Mutational analysis of a nanobody designed against a DUF5082 domain-containing protein

The target was a DUF5082 domain-containing protein, with the sequence: MLSKYYPEIMKIQLREFKRLSKAHEKAIERLMKMNEPDNMQSHTTQRYWQTHNKIEQCEKEMRTIIEELNELEKRFHWLDNLHQERFHFLTKDEELFKKITGLMDIYK

The starting nanobody, numbered sequentially along its chain, was: EVQLVESGGGVVQPGGSLRLSCVASRIDFSRRRVAWYRQTPGNQRDWLATIIGPFAKVYADSVKGRFTVSRDNAKNTVYLQMNSLRPEDTALYYCRDLNGNYWGQGTLVTVSS

Computed backbone of the complex, before any changes:
């Protein structure tokens, strides 16, 4: 049952990861353009820490996706010797593919 | 104690290239948020680029397309590849660990004919 849906599950996870990756990069750019806070209670200080927290949340969510992808790989590794070729074909984005597979190795 | 050491600065002609290195001791750069800055006399440090572990590389508009940040985890090193250098790129260049707020000593880049 689950192996039949593996490509669609991977497609959903890859799309979400791409969305998070773009949001993460935008939040980093915003943070690095802000002045560092000199008053913890100001409106400017709150926007700084909200951006900082957005960065951390994106990283947490991306890690969760990577761990889920590793669990899927572990469960279906023995079923399909060509798994890497199918995964690569589904993404068609070489940079995204390299980023995801590199993270999967780090978080095994 | 944590130390960040920049290197690779020097004198180069306009249009030239340099690769800066930032080597860390006592912290593991592989999962850190590391940024490059530069500073001219009398001015605040300007942010140039940030690399966040394996997740992201982000650049200031002034250097997009000319500068590239990268990492070599085996050497615990972050690099700044600077291409198409201009006289206005002349500055003291610093790396910074954003997680612990550690700074290096800086490496001087001079772009002049």

All structures and binding effects described here are computed estimates and remain to be confirmed by experiment.

Mutant 1. The starting design, as the current lead, received R31->L in CDR1 and P54->Y and V58->I in CDR2. R31 had lain near the like-charged target R63, P54 against target L103 and I106, and V58 against target E25, I28 and E29. With these mutations in place, the target was predicted to be engaged far more weakly. No reliable pose emerged, although tyrosine may have been too bulky for the site occupied by the compact proline.

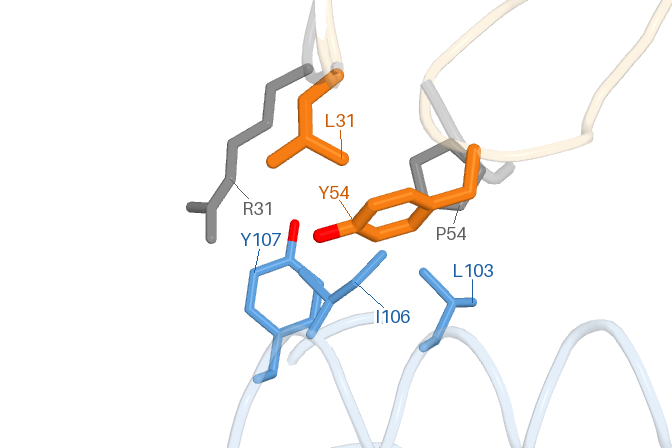
P54->Y and R31->L overlaid on the earlier pose near target L103, I106 and Y107, with old side chains gray, new ones orange and target residues blue. Dashes in these pictures mark polar contacts in a single prediction; the text follows the consensus of the predictions, so the two can differ.

Mutant 2. R31->G and V58->I were combined with N99->D in CDR3. R31 had neighbored target R63, V58 had rested on the helix bearing target I28, and N99 had no stable partner. This variant lost much of its predicted affinity. Its placement was uncertain, so contacts could not explain the loss.

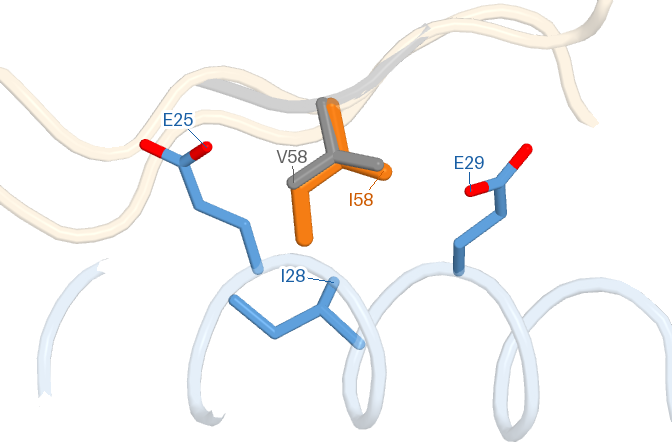
V58->I overlaid on the earlier pose beside target E25, I28 and E29.

Mutant 3. F55->H, V58->I and Y59->F all lay in CDR2. F55 had nestled among target H24, E59, M62, L103 and Y107, with a backbone hydrogen bond to target K99. V58 had touched target I28, and Y59 had grazed target E29. When these mutations were introduced, modelled binding declined sharply and the pose became unreliable. The smaller, more polar histidine may have been a poor substitute in this largely hydrophobic pocket.

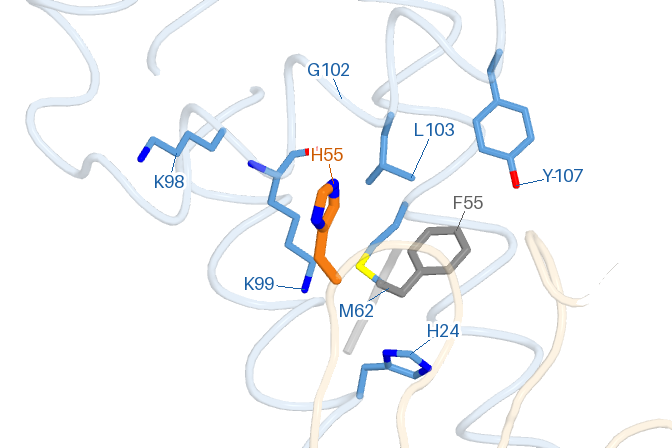
F55->H overlaid on the earlier pose among target H24, M62, L103 and Y107.

Mutant 4. R33->E (CDR1), T50->S (CDR2) and L98->S (CDR3) replaced a salt bridge partner of target E59 and the residues covering target I28 and M32, respectively. The variant was expected to bind far less tightly than the current lead and had no dependable pose. Glutamate would probably repel target E59, and both serines offered less nonpolar surface, but these effects were not separated.

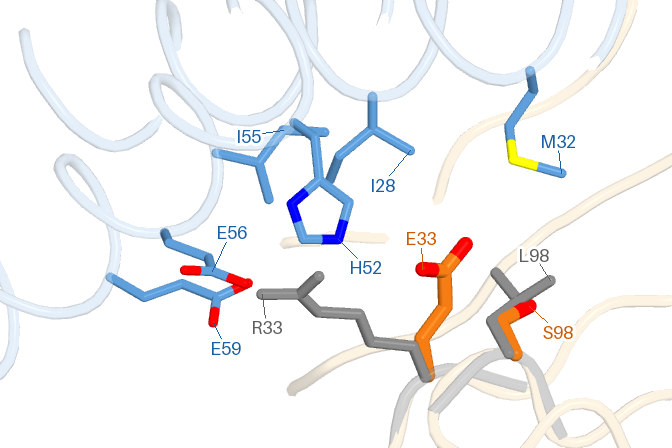
R33->E and L98->S overlaid on the earlier pose near target M32, E56 and E59.

Mutant 5. A56->N and V58->S in CDR2 accompanied R96->N in CDR3. A56 had skimmed target H24, E25, I28 and K99, V58 had leaned on target I28, and R96 had formed a salt bridge with target E36. The binder bearing them underperformed the current lead in the predictions. Its pose was unresolved, but losing both a charge pair and a nonpolar contact was a plausible cause.

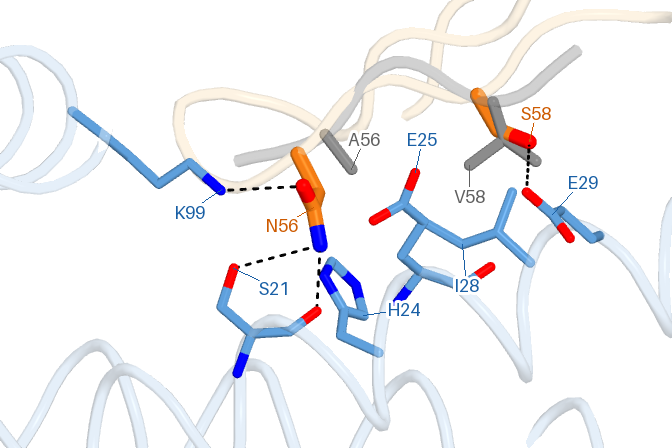
A56->N and V58->S near target H24, E25, I28 and K99.

Mutant 6. T50->N, I52->F and P54->K altered two binder residues that had covered target I28 and one that had met target L103 and I106. Computationally, this mutant looked like a large step backward, with no trustworthy binding geometry. Polar asparagine and charged lysine may have suited these aliphatic partners poorly.

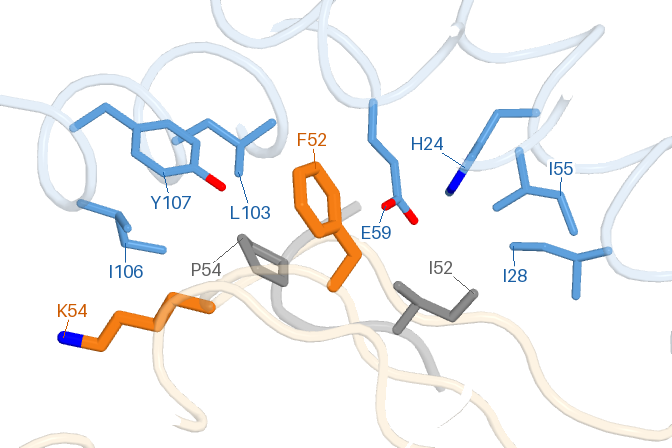
I52->F and P54->K near target I28, L103 and I106.

Mutant 7. I52->Y, P54->F and V58->I enlarged three CDR2 side chains. I52 and V58 had shared target I28, while P54 had contacted target L103 and I106. With these in place, predicted engagement was far poorer than for the current lead. No pose was established, though an aromatic ring at binder position 54 may again have caused crowding.

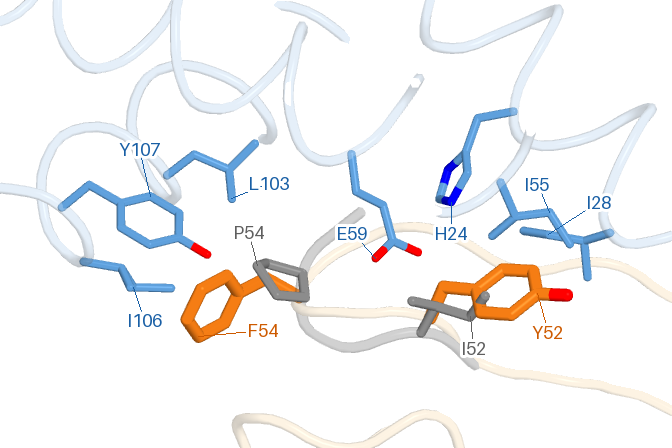
I52->Y and P54->F overlaid on the earlier pose near target I28, L103 and I106.

Mutant 8. R31->L and V58->I changed the binder residues beside target R63 and target E25, I28 and E29, respectively. The variant lost predicted affinity and lacked a reliable pose, leaving the cause unclear. It fell less far than mutant 1, which differed only by P54->Y, suggesting that the tyrosine carried a cost of its own.

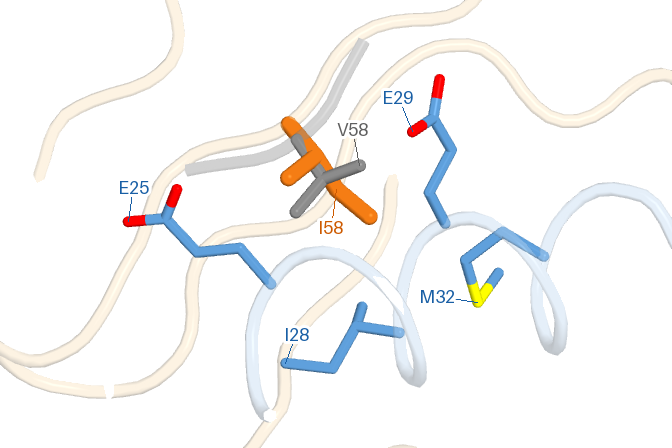
V58->I beside target E25, I28, E29 and M32.

Mutant 9. A56->K replaced an alanine lying loosely against target H24, E25, I28 and K99, and L98->Q replaced the leucine on target M32. When the pair was introduced, computed binding declined steeply, without a credible pose. Lysine may have been crowded or repelled by target K99, and glutamine was probably a poorer partner for methionine.

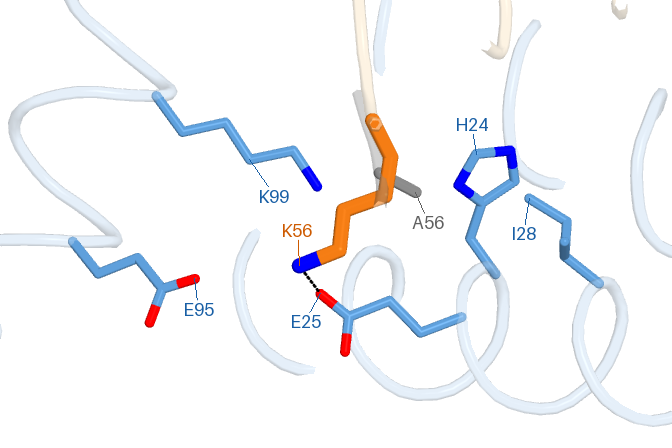
A56->K near target H24, E25, I28 and K99.

Mutant 10. R31->H was paired with G53->A in CDR2. R31 had been close to target R63, whereas G53 had made no persistent contact. The variant was predicted to bind more tightly and became the current lead. Neither new residue touched the target consistently, so direct contacts did not explain the gain. Alanine may have stiffened CDR2. Relief of charge repulsion was also possible, although removing R31 had not been sufficient in mutants 1, 2 and 8.

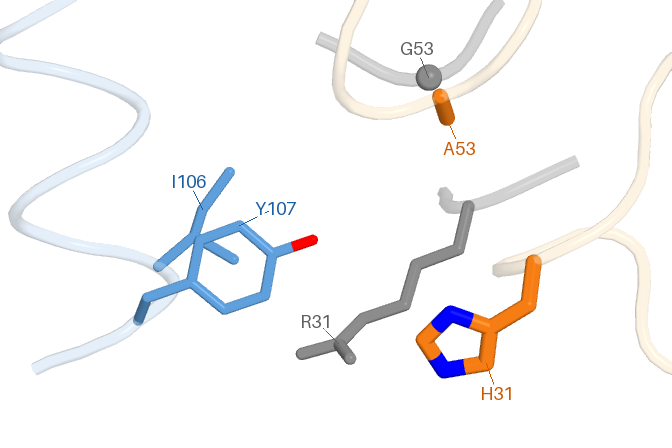
R31->H and G53->A, shown with target I106 and Y107.

Mutant 11. I52->W, V58->I and N99->D were added to the current lead. I52 had touched target I28, V58 had touched target E25, I28 and E29, and N99 had been unengaged. This binder outperformed the current lead in the predictions and replaced it. W52 spanned target I28, L31 and I55 and hydrogen-bonded to target E59. I58 retained target E25 and I28, and D99 remained unpaired. The broad indole ring may have offset lost contacts between binder T50 and target I28 and between binder P54 and target I106 and Y107, but its effect was not isolated.

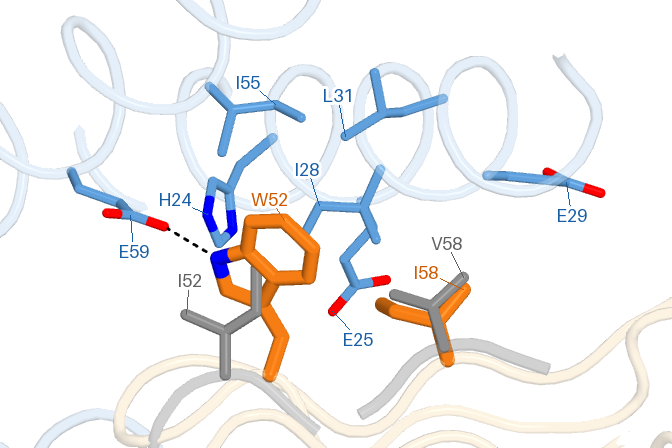
I52->W and V58->I near target E25, I28, L31, I55 and E59.

Mutant 12. The next mutations were R33->Q, T50->Y and W52->L. R33 and T50 had only brushed target H52 and M32, respectively, while W52 had bridged target I28, L31, I55 and E59. In the model, this mutant looked like a major setback and could not be placed with confidence. Possible causes included the loss of positive charge near an acidic target helix, crowding by tyrosine and removal of the indole contacts.

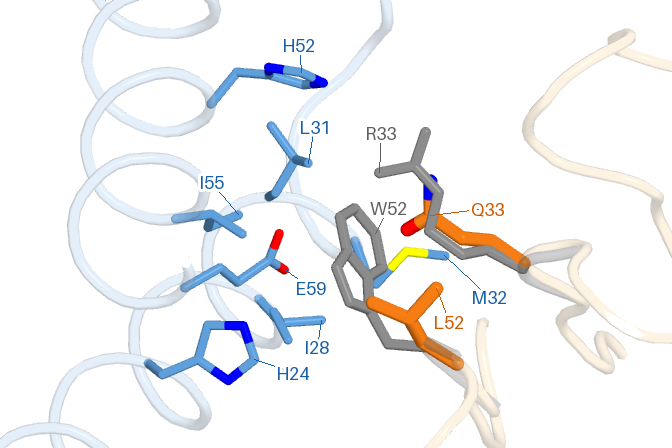
W52->L and R33->Q overlaid on the earlier pose near target I28, L31, H52, I55 and E59.

Mutant 13. H31->G and I58->L were combined with the reversion W52->I. H31 had no lasting contact, W52 had reached target I28, L31, I55 and E59, and I58 had rested on target E25 and I28. With these in place, the target was predicted to be engaged better, and the mutant became the current lead. G31 stayed free, I52 touched only target I28, and L58 kept both partners.

The pose also shifted. Binder R33 gained a salt bridge to target E56, binder A35 met target M32, and framework Y37 hydrogen-bonded to the M32 backbone. Binder W47 and F55 left target E29 and H24, respectively, and binder D61 moved away from the like-charged target E29. The gain probably reflected this reseating more than any single new side chain.

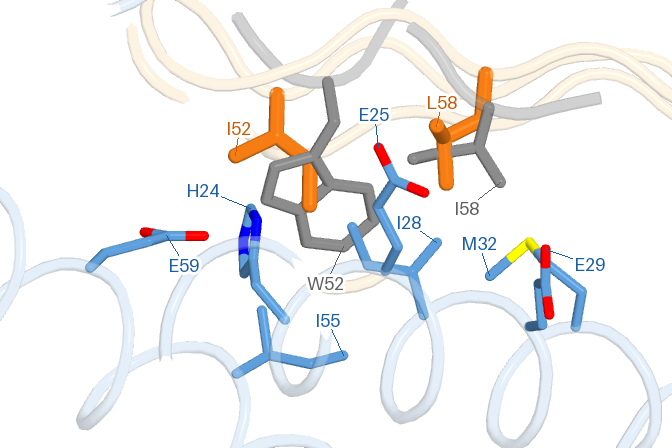
W52->I and I58->L near target E25, I28, I55 and E59.

Mutant 14. R96->F and D99->T changed CDR3 residues that, in the shifted pose, had hydrogen-bonded to the target M34 backbone and target H52, respectively. The variant lost predicted affinity. F96 only grazed target Y48, and T99 had no steady partner. Binder W47 regained target E29, but binder A35 lost target M32, and binder N101 lost target Y48 and W49. The two hydrogen bonds had probably helped to position CDR3.

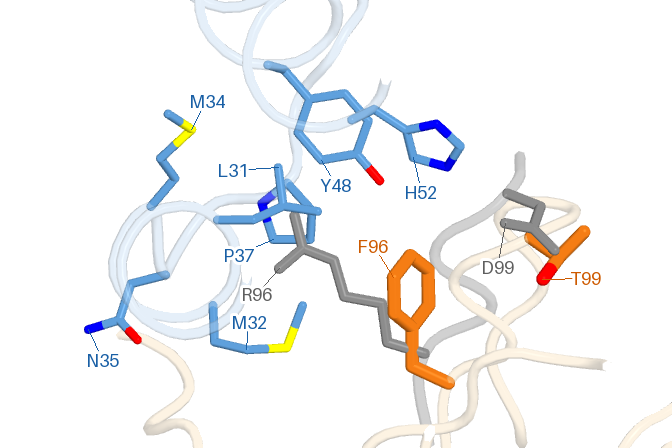
R96->F and D99->T near target M34, Y48 and H52.

Mutant 15. I52->N, F55->L and D99->Y replaced the residues on target I28, in the pocket formed by target E59, M62, L103 and Y107, and at target H52, respectively. When they were introduced, modelled binding declined sharply. N52 hydrogen-bonded to target H24 and E59 instead of covering I28. L55 kept target E59, L103 and the backbone bond to K99 but missed M62 and Y107. Y99 lay against target W49 and H52, while framework Y37 lost its packing with target M32 and N35. The new contacts apparently did not compensate for the exposed hydrophobic surface.

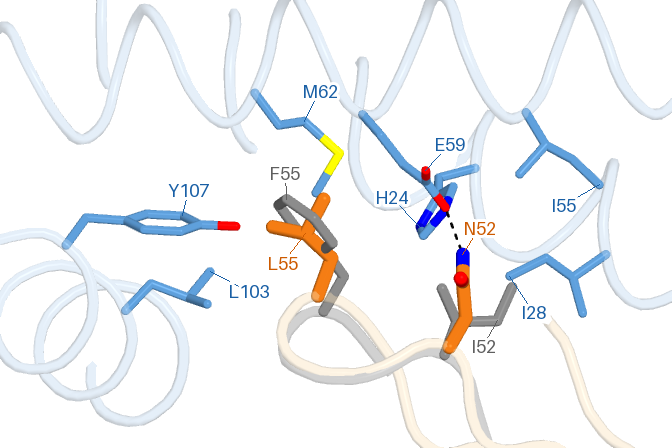
F55->L and I52->N near target H24, I28, E59, M62, L103 and Y107.

Mutant 16. I52->F and D99->T, at the residues contacting target I28 and H52, were combined with L98->T. L98 had covered target L31 and M32 and made a backbone hydrogen bond to target Y48. The variant was expected to bind far less tightly than the current lead. F52 met target H24 instead of I28, T98 kept only target M32, and T99 formed a backbone hydrogen bond with target H52. Binder A35, T50 and L58 lost target M32, I28 and E25, respectively. Reduced coverage of this target helix was the likely cause.

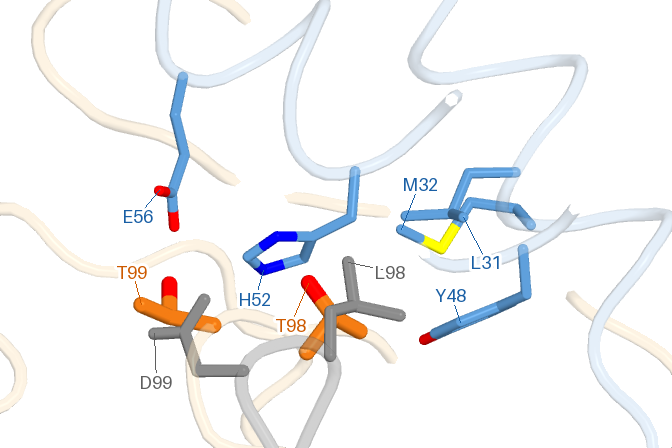
L98->T and D99->T near target L31, M32, Y48 and H52.

Mutant 17. I52->L and L98->Y altered the binder residues on target I28 and on target L31, M32 and Y48, respectively. This binder substantially underperformed the current lead in the predictions. L52 still touched target I28, and Y98 still covered target L31 and M32, but the backbone bond to target Y48 was gone. Binder A35 and Y37 also lost their packing around target M32. The larger tyrosine may have held the nanobody away from the helix, although I52->L could have contributed.

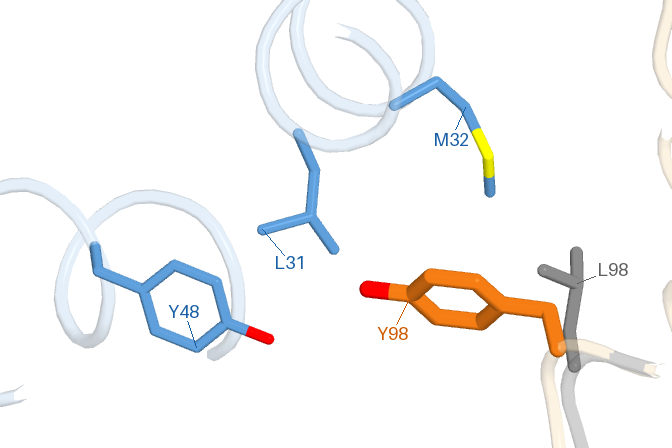
L98->Y near target L31, M32 and Y48, with the previous binder overlaid on the new pose.

Mutant 13 was the best design overall and was predicted to bind far better than the starting nanobody, with a confidently modelled interface. Its net mutations were R31->G, G53->A, V58->L and N99->D, giving: EVQLVESGGGVVQPGGSLRLSCVASRIDFSGRRVAWYRQTPGNQRDWLATIIAPFAKLYADSVKGRFTVSRDNAKNTVYLQMNSLRPEDTALYYCRDLDGNYWGQGTLVTVSS

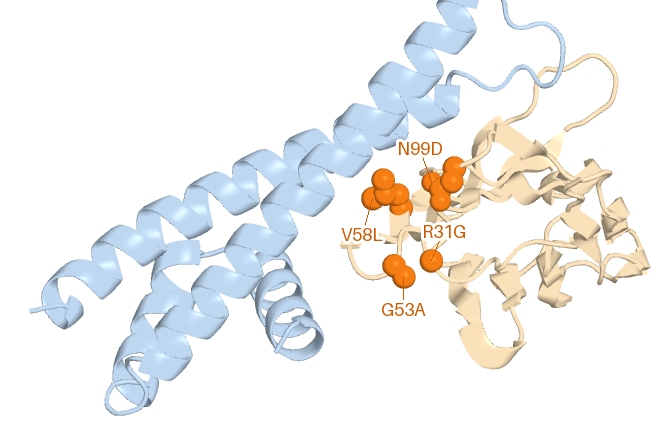
The final complex, with the target pale blue, the binder pale orange and side chains differing from the start as orange spheres.

The predictions favored close nonpolar coverage of two target patches. Target I28, L31 and M32 were covered by binder T50, I52, L58 and L98, with A35, Y37 and W47 also surrounding M32. Target M62, L103, I106 and Y107 accommodated a compact proline at binder position 54 and a phenylalanine at 55. Around these patches, the favored polar groups were binder R33 against target E56 and E59, R96 at the target M34 backbone, and D99 at target H52. Binder position 52 accepted isoleucine or tryptophan in different poses, and glycine at 31 and alanine at 53 were retained without direct contacts.

The predictions disfavored mutants with bulky or charged residues at binder position 54, smaller or more polar residues at 55, polar or aromatic residues at 98, or replacements for R33, T50, A56 or R96. Because every mutant carried several mutations, these preferences were inferences that depended on context. All three mutations of mutant 2, for example, later appeared in designs with improved predicted binding.